# Substitutions in a nanobody directed at a Bacillales Nudix protein

The target is a Nudix family protein from Bacillales.

Target sequence: MEPNYDRAFGVYGICMRDNKMLVIRKNRGPYIHRFDLPGGQLEHGETLTNAMKREFSEETGFEINIVSQAGTTDFQYPCKWKEFTHVHHIAVFYYVDIAGGELLSNPVQFEGQDSLEALWIAPQDLNINNASPLVLKAVESLSLLSWPYESQIYDDWELKTSEQ

Starting nanobody, numbered sequentially rather than by an antibody scheme: QVQLVESGGGLVQAGGSLRLSCAASGRTDSIGRMAWFRRAPGKEREFVAAIILVWDLTYYTDSVKGRFTISRDHAKNTVSLQMNSLRPEDTAVYYCAADDRIFNLGGDFDSWGQGTRVTVSA

Here is the predicted structure of the unmutated complex.
């Protein structure tokens, strides 16, 4: 049977402060119970940079300046749902800085709505067991001091059942 | 263009300290990173320390970790290298470098200072 890819596309922000990376905790999707980068899909008609600012504000409470585009890469992994056998996640990364706002932590919960927790994590505490491929790519870029543009293909993918 | 001027070099005894400064002028609003490199007599230029200005994120070569500290003065576009517990092998010409990138330390920097000499006597 031929692989059937669920293609996802989004914009994601890399932000550092006091040697920690700003991340969000996922409550749904293939990265459930992992740390991920603030970001997400574009709305209809939305530009990349507007999406980046919107997603960052919604998920972290911060207003940002976009410093530069870090790079683009993609991730593929087996993940069965509906008619799909795999995910193909294409991501544009931005280096960003905080211009204002306050960290959105433990927001008021709506019934039927998920809330994302945003927090600062030291890069050495981020790994394959607790983070999305996007976070790992961002950490790798900080360690290499260059953008590691190569695609990452996983032979398997573990959907986490609890936070690590 | 960015112009870089180092200062603070000199002669110091082993175990002593020096503070180097690098003043940037010109198109300083475009600087993404600044770094210190050094070249010892008979050796190739080597990376010492870098700072990513937007986040004050710092990096050091292994031989200077715990002894050297890179920092910047946000108001003056000045980057400093505090060098403590100096050793004779730290003797070199120290160069300040800058460019508009945030990362890619493996690539060459666009702007370089003329260097400042540090001599550490036994």
């Amino acid at each position: 049977m031929e692989p059937n890819y669920d293609r996802a596309f989004g914009v994601y922000g890399i932000c550092m402060r006091d040697n920690k990376m700003l991340v969000i905790r996922k409550n749904r999707g293939p990265y459930i119970h992992r740390f991920d980068l603030p970001g997400g899909q574009l709305e209809h008609g939305e530009t990349l940079t507007n999406a980046m600012k919107r997603e960052f504000s919604e998920e972290t409470g911060f207003e940002i300046n976009i410093v530069s585009q870090a790079g683009t890469t993609d991730f593929q992994y087996p993940c069965k749902w509906k008619e799909f056998t795999h995910v193909h996640h294409i991501a544009v990364f931005y280096y960003v800085d905080i211009a204002g706002g306050e960290l959105l932590s433990n927001p008021v919960q709506f019934e039927g709505q998920d809330s994302l927790e945003a927090l600062w994590i030291a890069p050495q505490d981020l790994n394959i067991n607790n983070a999305s491929p996007l976070v790992l790519k961002a950490v790798e870029s900080l360690s290499l001091l260059s953008w590691p543009y190569e695609s990452q293909i996983y032979d398997d993918w573990e959907l986490k059942t609890s936070e690590q | 263009q960015v112009q870089l001027v180092e200062s603070g070099g000199g002669l110091v005894q082993a175990g002593g300290s020096l503070r180097l400064s690098c003043a940037a002028s010109g198109r300083t609003d475009s600087i993404g990173r600044m770094a210190w490199f050094r070249r010892a007599p008979g050796k190739e230029r080597e990376f010492v320390a870098a700072i990513i200005l937007v986040w004050d994120l710092t990096y050091y070569t292994d031989s200077v970790k715990g002894r050297f500290t890179i920092s910047r003065d946000h108001a003056k576009n000045t980057v400093s290298l505090q060098m403590n517990s100096l050793r004779p092998e730290d003797t070199a010409v120290y160069y300040c470098a800058a460019d508009d990138r945030i990362f890619n330390l493996g690539g060459d920097f666009d702007s370089w200072g003329q260097g400042t000499r540090v001599t550490v006597s036994a």

All structures and outcomes described here are computational predictions, untested by experiment.

## 1. F103M and G106P

In the binder's CDR3 loop, Phe103 rests against target Tyr95, Leu142 and Leu145, while Gly106 has no stable contact. Owing to F103M and G106P, the modelled complex strengthens, and this variant becomes the working design. Met103 retains Tyr95 and Leu142, and Pro106 grazes Leu145. Flexible methionine may fit more easily, or proline may stiffen the loop.

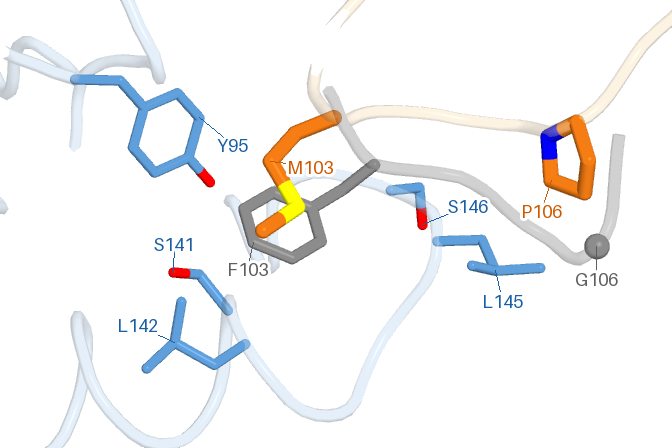
F103M and G106P near target Tyr95, Leu142 and Leu145, with old side chains gray, new ones orange and target residues blue. Throughout, dashed lines are the polar contacts of just the one model drawn; the text follows the consensus of the predictions, so the two can differ.

## 2. V54I and M103L

Binder Val54, in CDR2, touches target Asp97, and Met103 touches target Tyr95 and Leu142. V54I and M103L are evaluated for their effect on binding, and the prediction is unfavorable, so neither is kept. Ile54 moves to target Val67, while Leu103 exchanges Leu142 for Ser141 and Leu145. Both remain hydrophobic and engaged, leaving the decline unexplained.

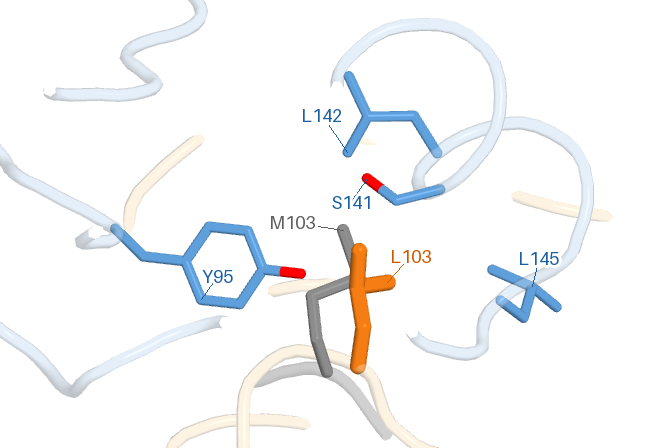
M103L beside target Tyr95, Ser141, Leu142 and Leu145.

## 3. I102V and N104V

In CDR3, Ile102 lies against target Val67 and Tyr95, and Asn104 shares a backbone-to-backbone hydrogen bond with target Leu145. Given I102V and N104V, binding is expected to be greatly diminished, and the working design stands. No reliable binding arrangement emerges. Valine branches close to the main chain and might disfavor the hydrogen-bonding conformation at 104, although its effect is not isolated.

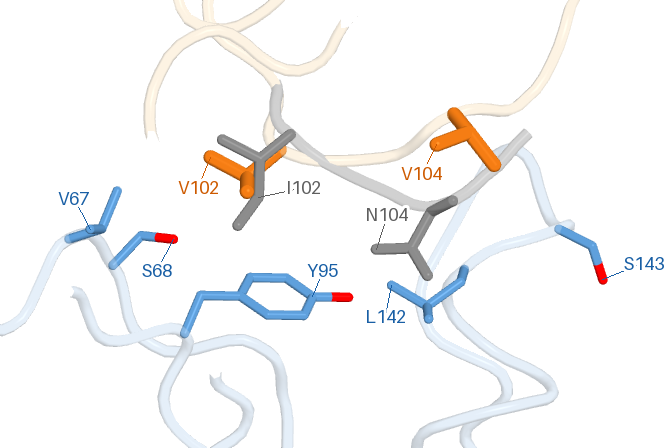
N104V and I102V near target Val67, Tyr95 and Leu142, with the old binder superimposed on the new pose.

## 4. G32H, N104A and L105K

Gly32 in CDR1 has no lasting contact, whereas binder Asn104 and Leu105 both form main-chain hydrogen bonds with target Leu145. With G32H, N104A and L105K, the predicted complex strengthens, and all three are carried forward.

His32 reaches target Val67, and Ala104 preserves its bond, which needs no side-chain atoms. Lys105 only brushes Leu145, but binder Tyr59 and Met103 now lean on that residue, and Met103 also meets target Ser146. This broader packing may outweigh the bond lost at 105.

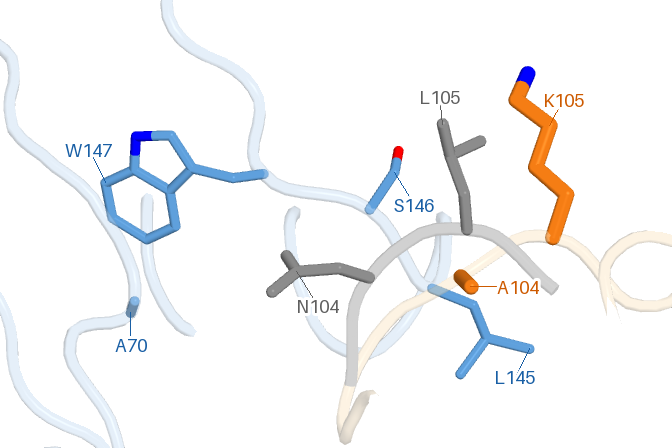
N104A and L105K beside target Leu145, Ser146 and Trp147.

## 5. W55Y, L57F and I102L

Trp55 in CDR2 covers target Ile14, Cys15, Met16 and Tyr95 and hydrogen-bonds to the Val96 backbone. Binder Leu57 touches Met16, and Ile102 touches Val67 and Tyr95. When W55Y, L57F and I102L are assessed, the computed verdict is unfavorable, and they are dropped.

Tyr55 bonds to the Ile14 and Val96 backbones but leaves Tyr95, Phe57 adds target Leu142, and Leu102 loses Val67. The binder shifts, gaining contacts through its Arg33, Phe47 and Tyr59 but losing the hydrogen bonds from Tyr59 and Ala104 to target Leu142 and Leu145. The new interactions apparently fail to repay that displacement.

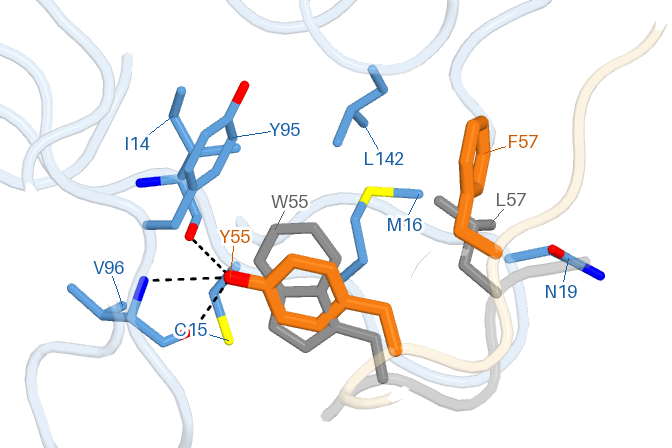
W55Y and L57F near target Ile14, Met16, Val96 and Leu142.

## 6. M103E and K105I

Binder Met103 sits among target Tyr95, Leu142, Leu145 and Ser146, while Lys105 skims Leu145. Given M103E and K105I, predicted binding falls sharply, and the variant is discarded. Neither new residue holds a contact, and binder Tyr59 loses Leu145. A likely contributor is the cost of stripping water from a charged glutamate in a largely hydrophobic site.

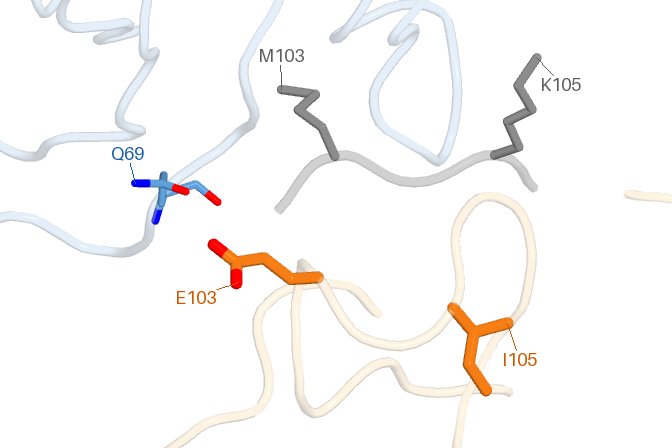
M103E and K105I with target Gln69, the old binder overlaid on the new pose.

## 7. V54Y and L57H

Binder Val54 and Leu57 contact target Asp97 and Met16, respectively. Owing to V54Y and L57H, the modelled complex weakens greatly, so the working design is unchanged. The binder cannot be placed with confidence. Tyrosine may be too bulky at 54, or histidine too polar against methionine.

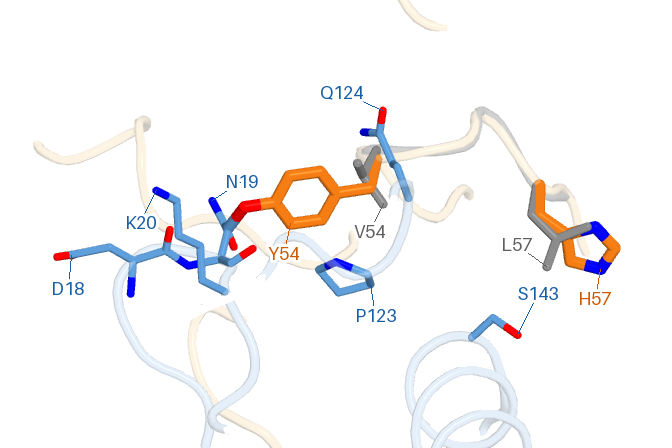
V54Y and L57H near target Asp18, Asn19 and Lys20, with the old binder superimposed on the new pose.

## 8. Y59T and A104F

Tyr59 in CDR2 touches target Leu142 and Leu145 and hydrogen-bonds to the Leu142 backbone, while binder Ala104 bonds to the Leu145 backbone. Y59T and A104F are evaluated together, and the prediction is strongly unfavorable. Neither is retained, and no dependable pose is found. Threonine probably lacks tyrosine's reach, and phenylalanine may crowd the closely apposed backbones.

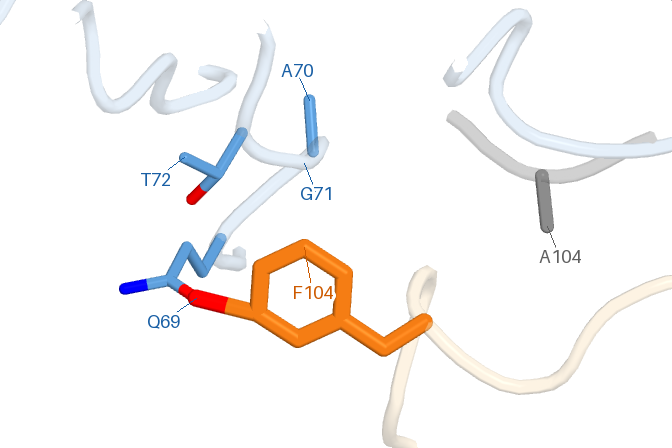
A104F near target Gln69, Ala70, Gly71 and Thr72, with the old binder overlaid on the new pose.

## 9. V54I, L57I and I102R

Binder Val54 meets target Asp97, Leu57 meets Met16, and Ile102 spans Val67 and Tyr95. Given V54I, L57I and I102R, much weaker binding is expected, and the variant is set aside. Its binding geometry is uncertain. Arginine's charge may suit the nonpolar patch poorly, though altered branching at 57 or added bulk at 54 could contribute.

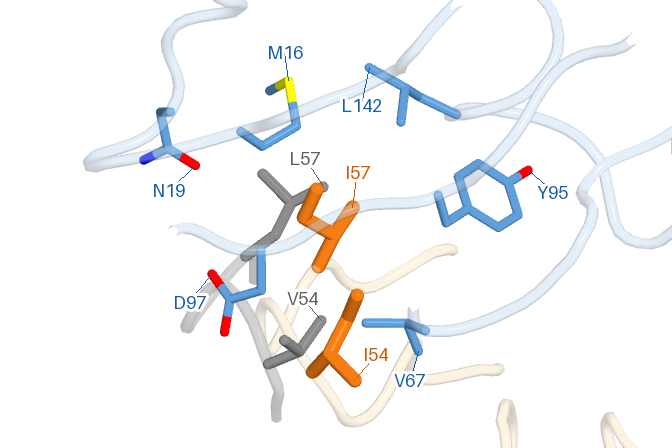
V54I and L57I near target Met16, Asn19, Val67 and Asp97.

## 10. M103V and A104N

Binder Met103 contacts target Tyr95, Leu142, Leu145 and Ser146, beside the backbone bond from Ala104 to Leu145. With M103V and A104N, the predicted complex stays about as strong as before, and the working design is not replaced. Val103 keeps every partner except Leu142, and Asn104 keeps the bond. A smaller hydrophobic residue thus seems adequate at 103.

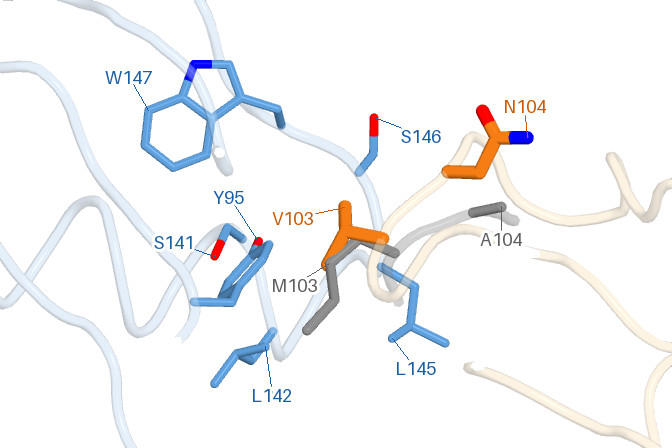
M103V and A104N beside target Tyr95, Leu142, Leu145 and Ser146.

## 11. V54I, I102V and M103L

Binder Val54 still touches target Asp97, while Ile102 and Met103 cover the target surface from Val67 across Tyr95 to Ser146. V54I, I102V and M103L are assessed, and the computed call is favorable, making this the working design.

Ile54 takes up Val67 as Val102 withdraws to Tyr95 alone, and Leu103 contacts target Tyr95, Ser141, Leu142 and Leu145. Binder Lys105 gains a backbone bond with Leu145 and contact with Ser146. Since V54I and M103L fare worse in variant 2, context evidently matters: the smaller Val102 may leave room for Ile54, or the substitutions from variant 4 may change the fit.

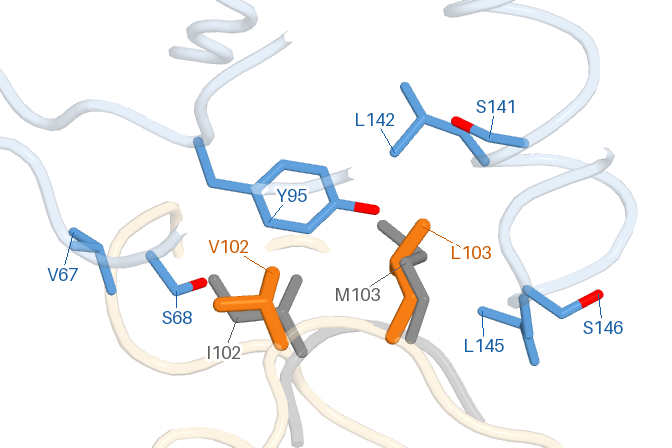
M103L and I102V near target Val67, Tyr95, Ser141 and Leu145.

## 12. I54N, W55V and L57S

In CDR2, Ile54 touches target Val67, Trp55 bridges the target strands bearing Met16 and Tyr95, and Leu57 meets Met16 and Asn19. Given I54N, W55V and L57S, binding is predicted to be far poorer, and none is adopted. No convincing pose remains, plausibly because these substitutions remove much of the loop's hydrophobic surface along with tryptophan's hydrogen-bond donor.

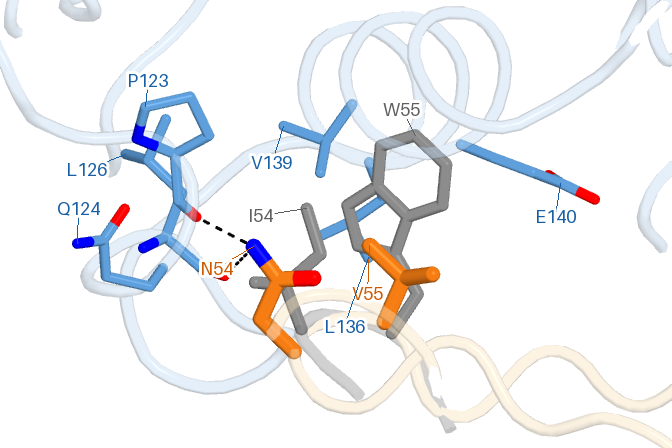
W55V and I54N near target Pro123, Leu126 and Val139, with the old binder superimposed on the new pose.

## 13. D29S and R33N

Neither Asp29 nor Arg33, both in CDR1, contacts the target consistently. Owing to D29S and R33N, the modelled complex strengthens, and both enter the working design. The new residues also lack stable contacts. Binder Leu103 gains target Ser146, while it and Tyr59 cease packing against Leu142. These contacts do not explain the improvement, which may reflect an indirect effect on loop shape.

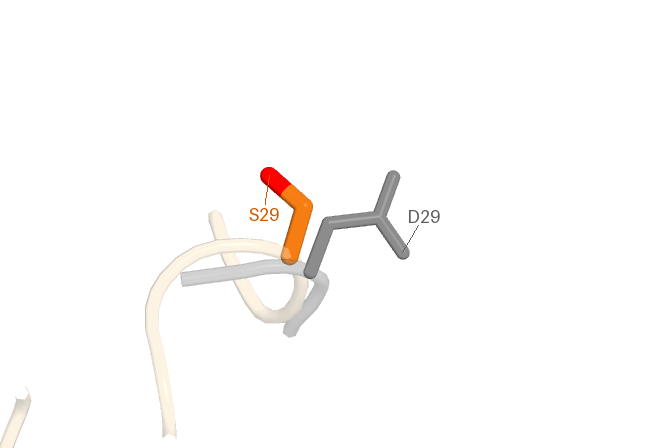
D29S, with no target residue near enough to be drawn.

## 14. D100P, L103F and A104P

In CDR3, Asp100 has no regular target partner, Leu103 contacts target Tyr95, Ser141, Leu145 and Ser146, and Ala104 now only grazes Leu145. D100P, L103F and A104P are evaluated, and the prediction is strongly unfavorable, so the working design stands.

Phe103 touches Tyr95, Leu142 and Leu145, the prolines add no contacts, and binder Lys105 loses Ser146. Because phenylalanine also occupies this site in the starting design, a loop overconstrained by prolines is a plausible cause.

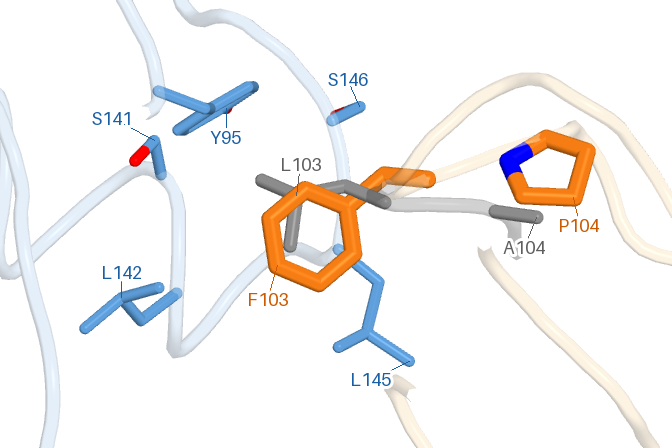
L103F and A104P beside target Tyr95, Leu142, Leu145 and Ser146.

## 15. L57Y and V102W

Binder Leu57 lies against target Met16 and Asn19, and Val102 against Tyr95. Given L57Y and V102W, expected binding is greatly diminished, and both are rejected. Tyr57 trades Asn19 for Leu142, and Trp102 adds target Val67 and Ser68. However, binder His32 and Ile54 lose Val67, and Tyr59 loses its bond to Leu142. The larger rings appear to gain contacts by displacing their neighbors.

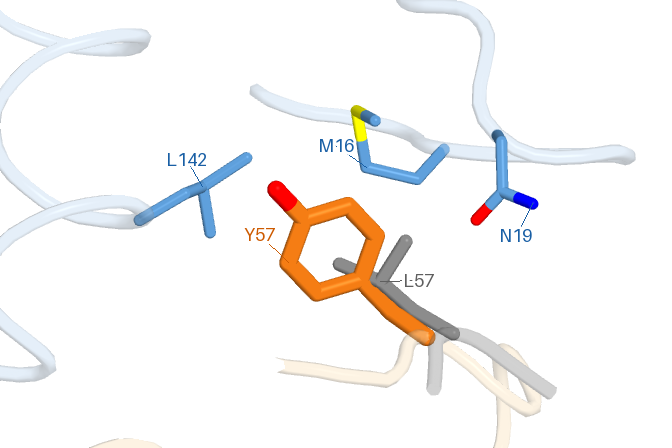
L57Y near target Met16, Asn19 and Leu142.

## The final design and the target's preferences

The best design is variant 13, which also inherits from variants 1, 4 and 11. It carries D29S, G32H, R33N, V54I, I102V, F103L, N104A, L105K and G106P. It is predicted to be far better than the starting nanobody, with a confidently modelled interface.

Final sequence: QVQLVESGGGLVQAGGSLRLSCAASGRTSSIHNMAWFRRAPGKEREFVAAIILIWDLTYYTDSVKGRFTISRDHAKNTVSLQMNSLRPEDTAVYYCAADDRVLAKPGDFDSWGQGTRVTVSA

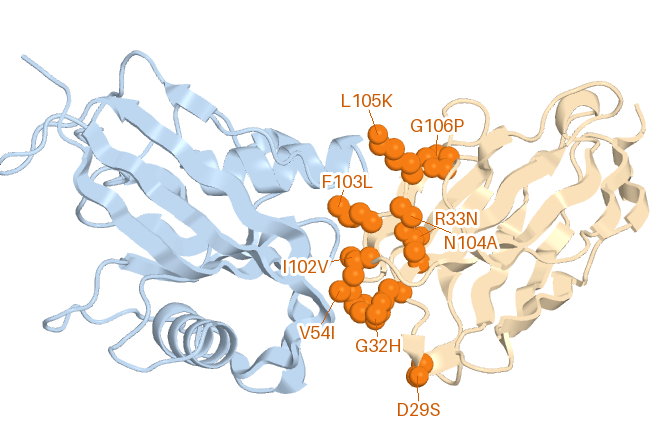
The final complex, with the target pale blue, the binder pale orange and side chains that differ from the start as orange spheres.

The predictions favor a mostly hydrophobic binding surface secured by hydrogen bonds to the target backbone. Every working design keeps Trp55, which covers target Ile14 to Met16 and Tyr95 and bonds to Val96, and Tyr59, which bonds to target Leu142. Moderate aliphatic side chains suit the surrounding binder positions: Ile54 against target Val67 and Asp97, Leu57 against Met16 and Asn19, Val102 against Tyr95, and Leu103 between Tyr95 and Leu145, where methionine or valine also serves. Binder His32 and Lys105 add contacts with target Val67 and Ser146, and position 104 accepts alanine or asparagine.

The predictions disfavor variants with charge at binder positions 102 or 103, aromatic rings at 54, 57 or 102, smaller residues at 55 or 59, and valine, phenylalanine or proline at 104. Because every variant combines substitutions, these preferences are inferences, and neighboring side chains are best sized together.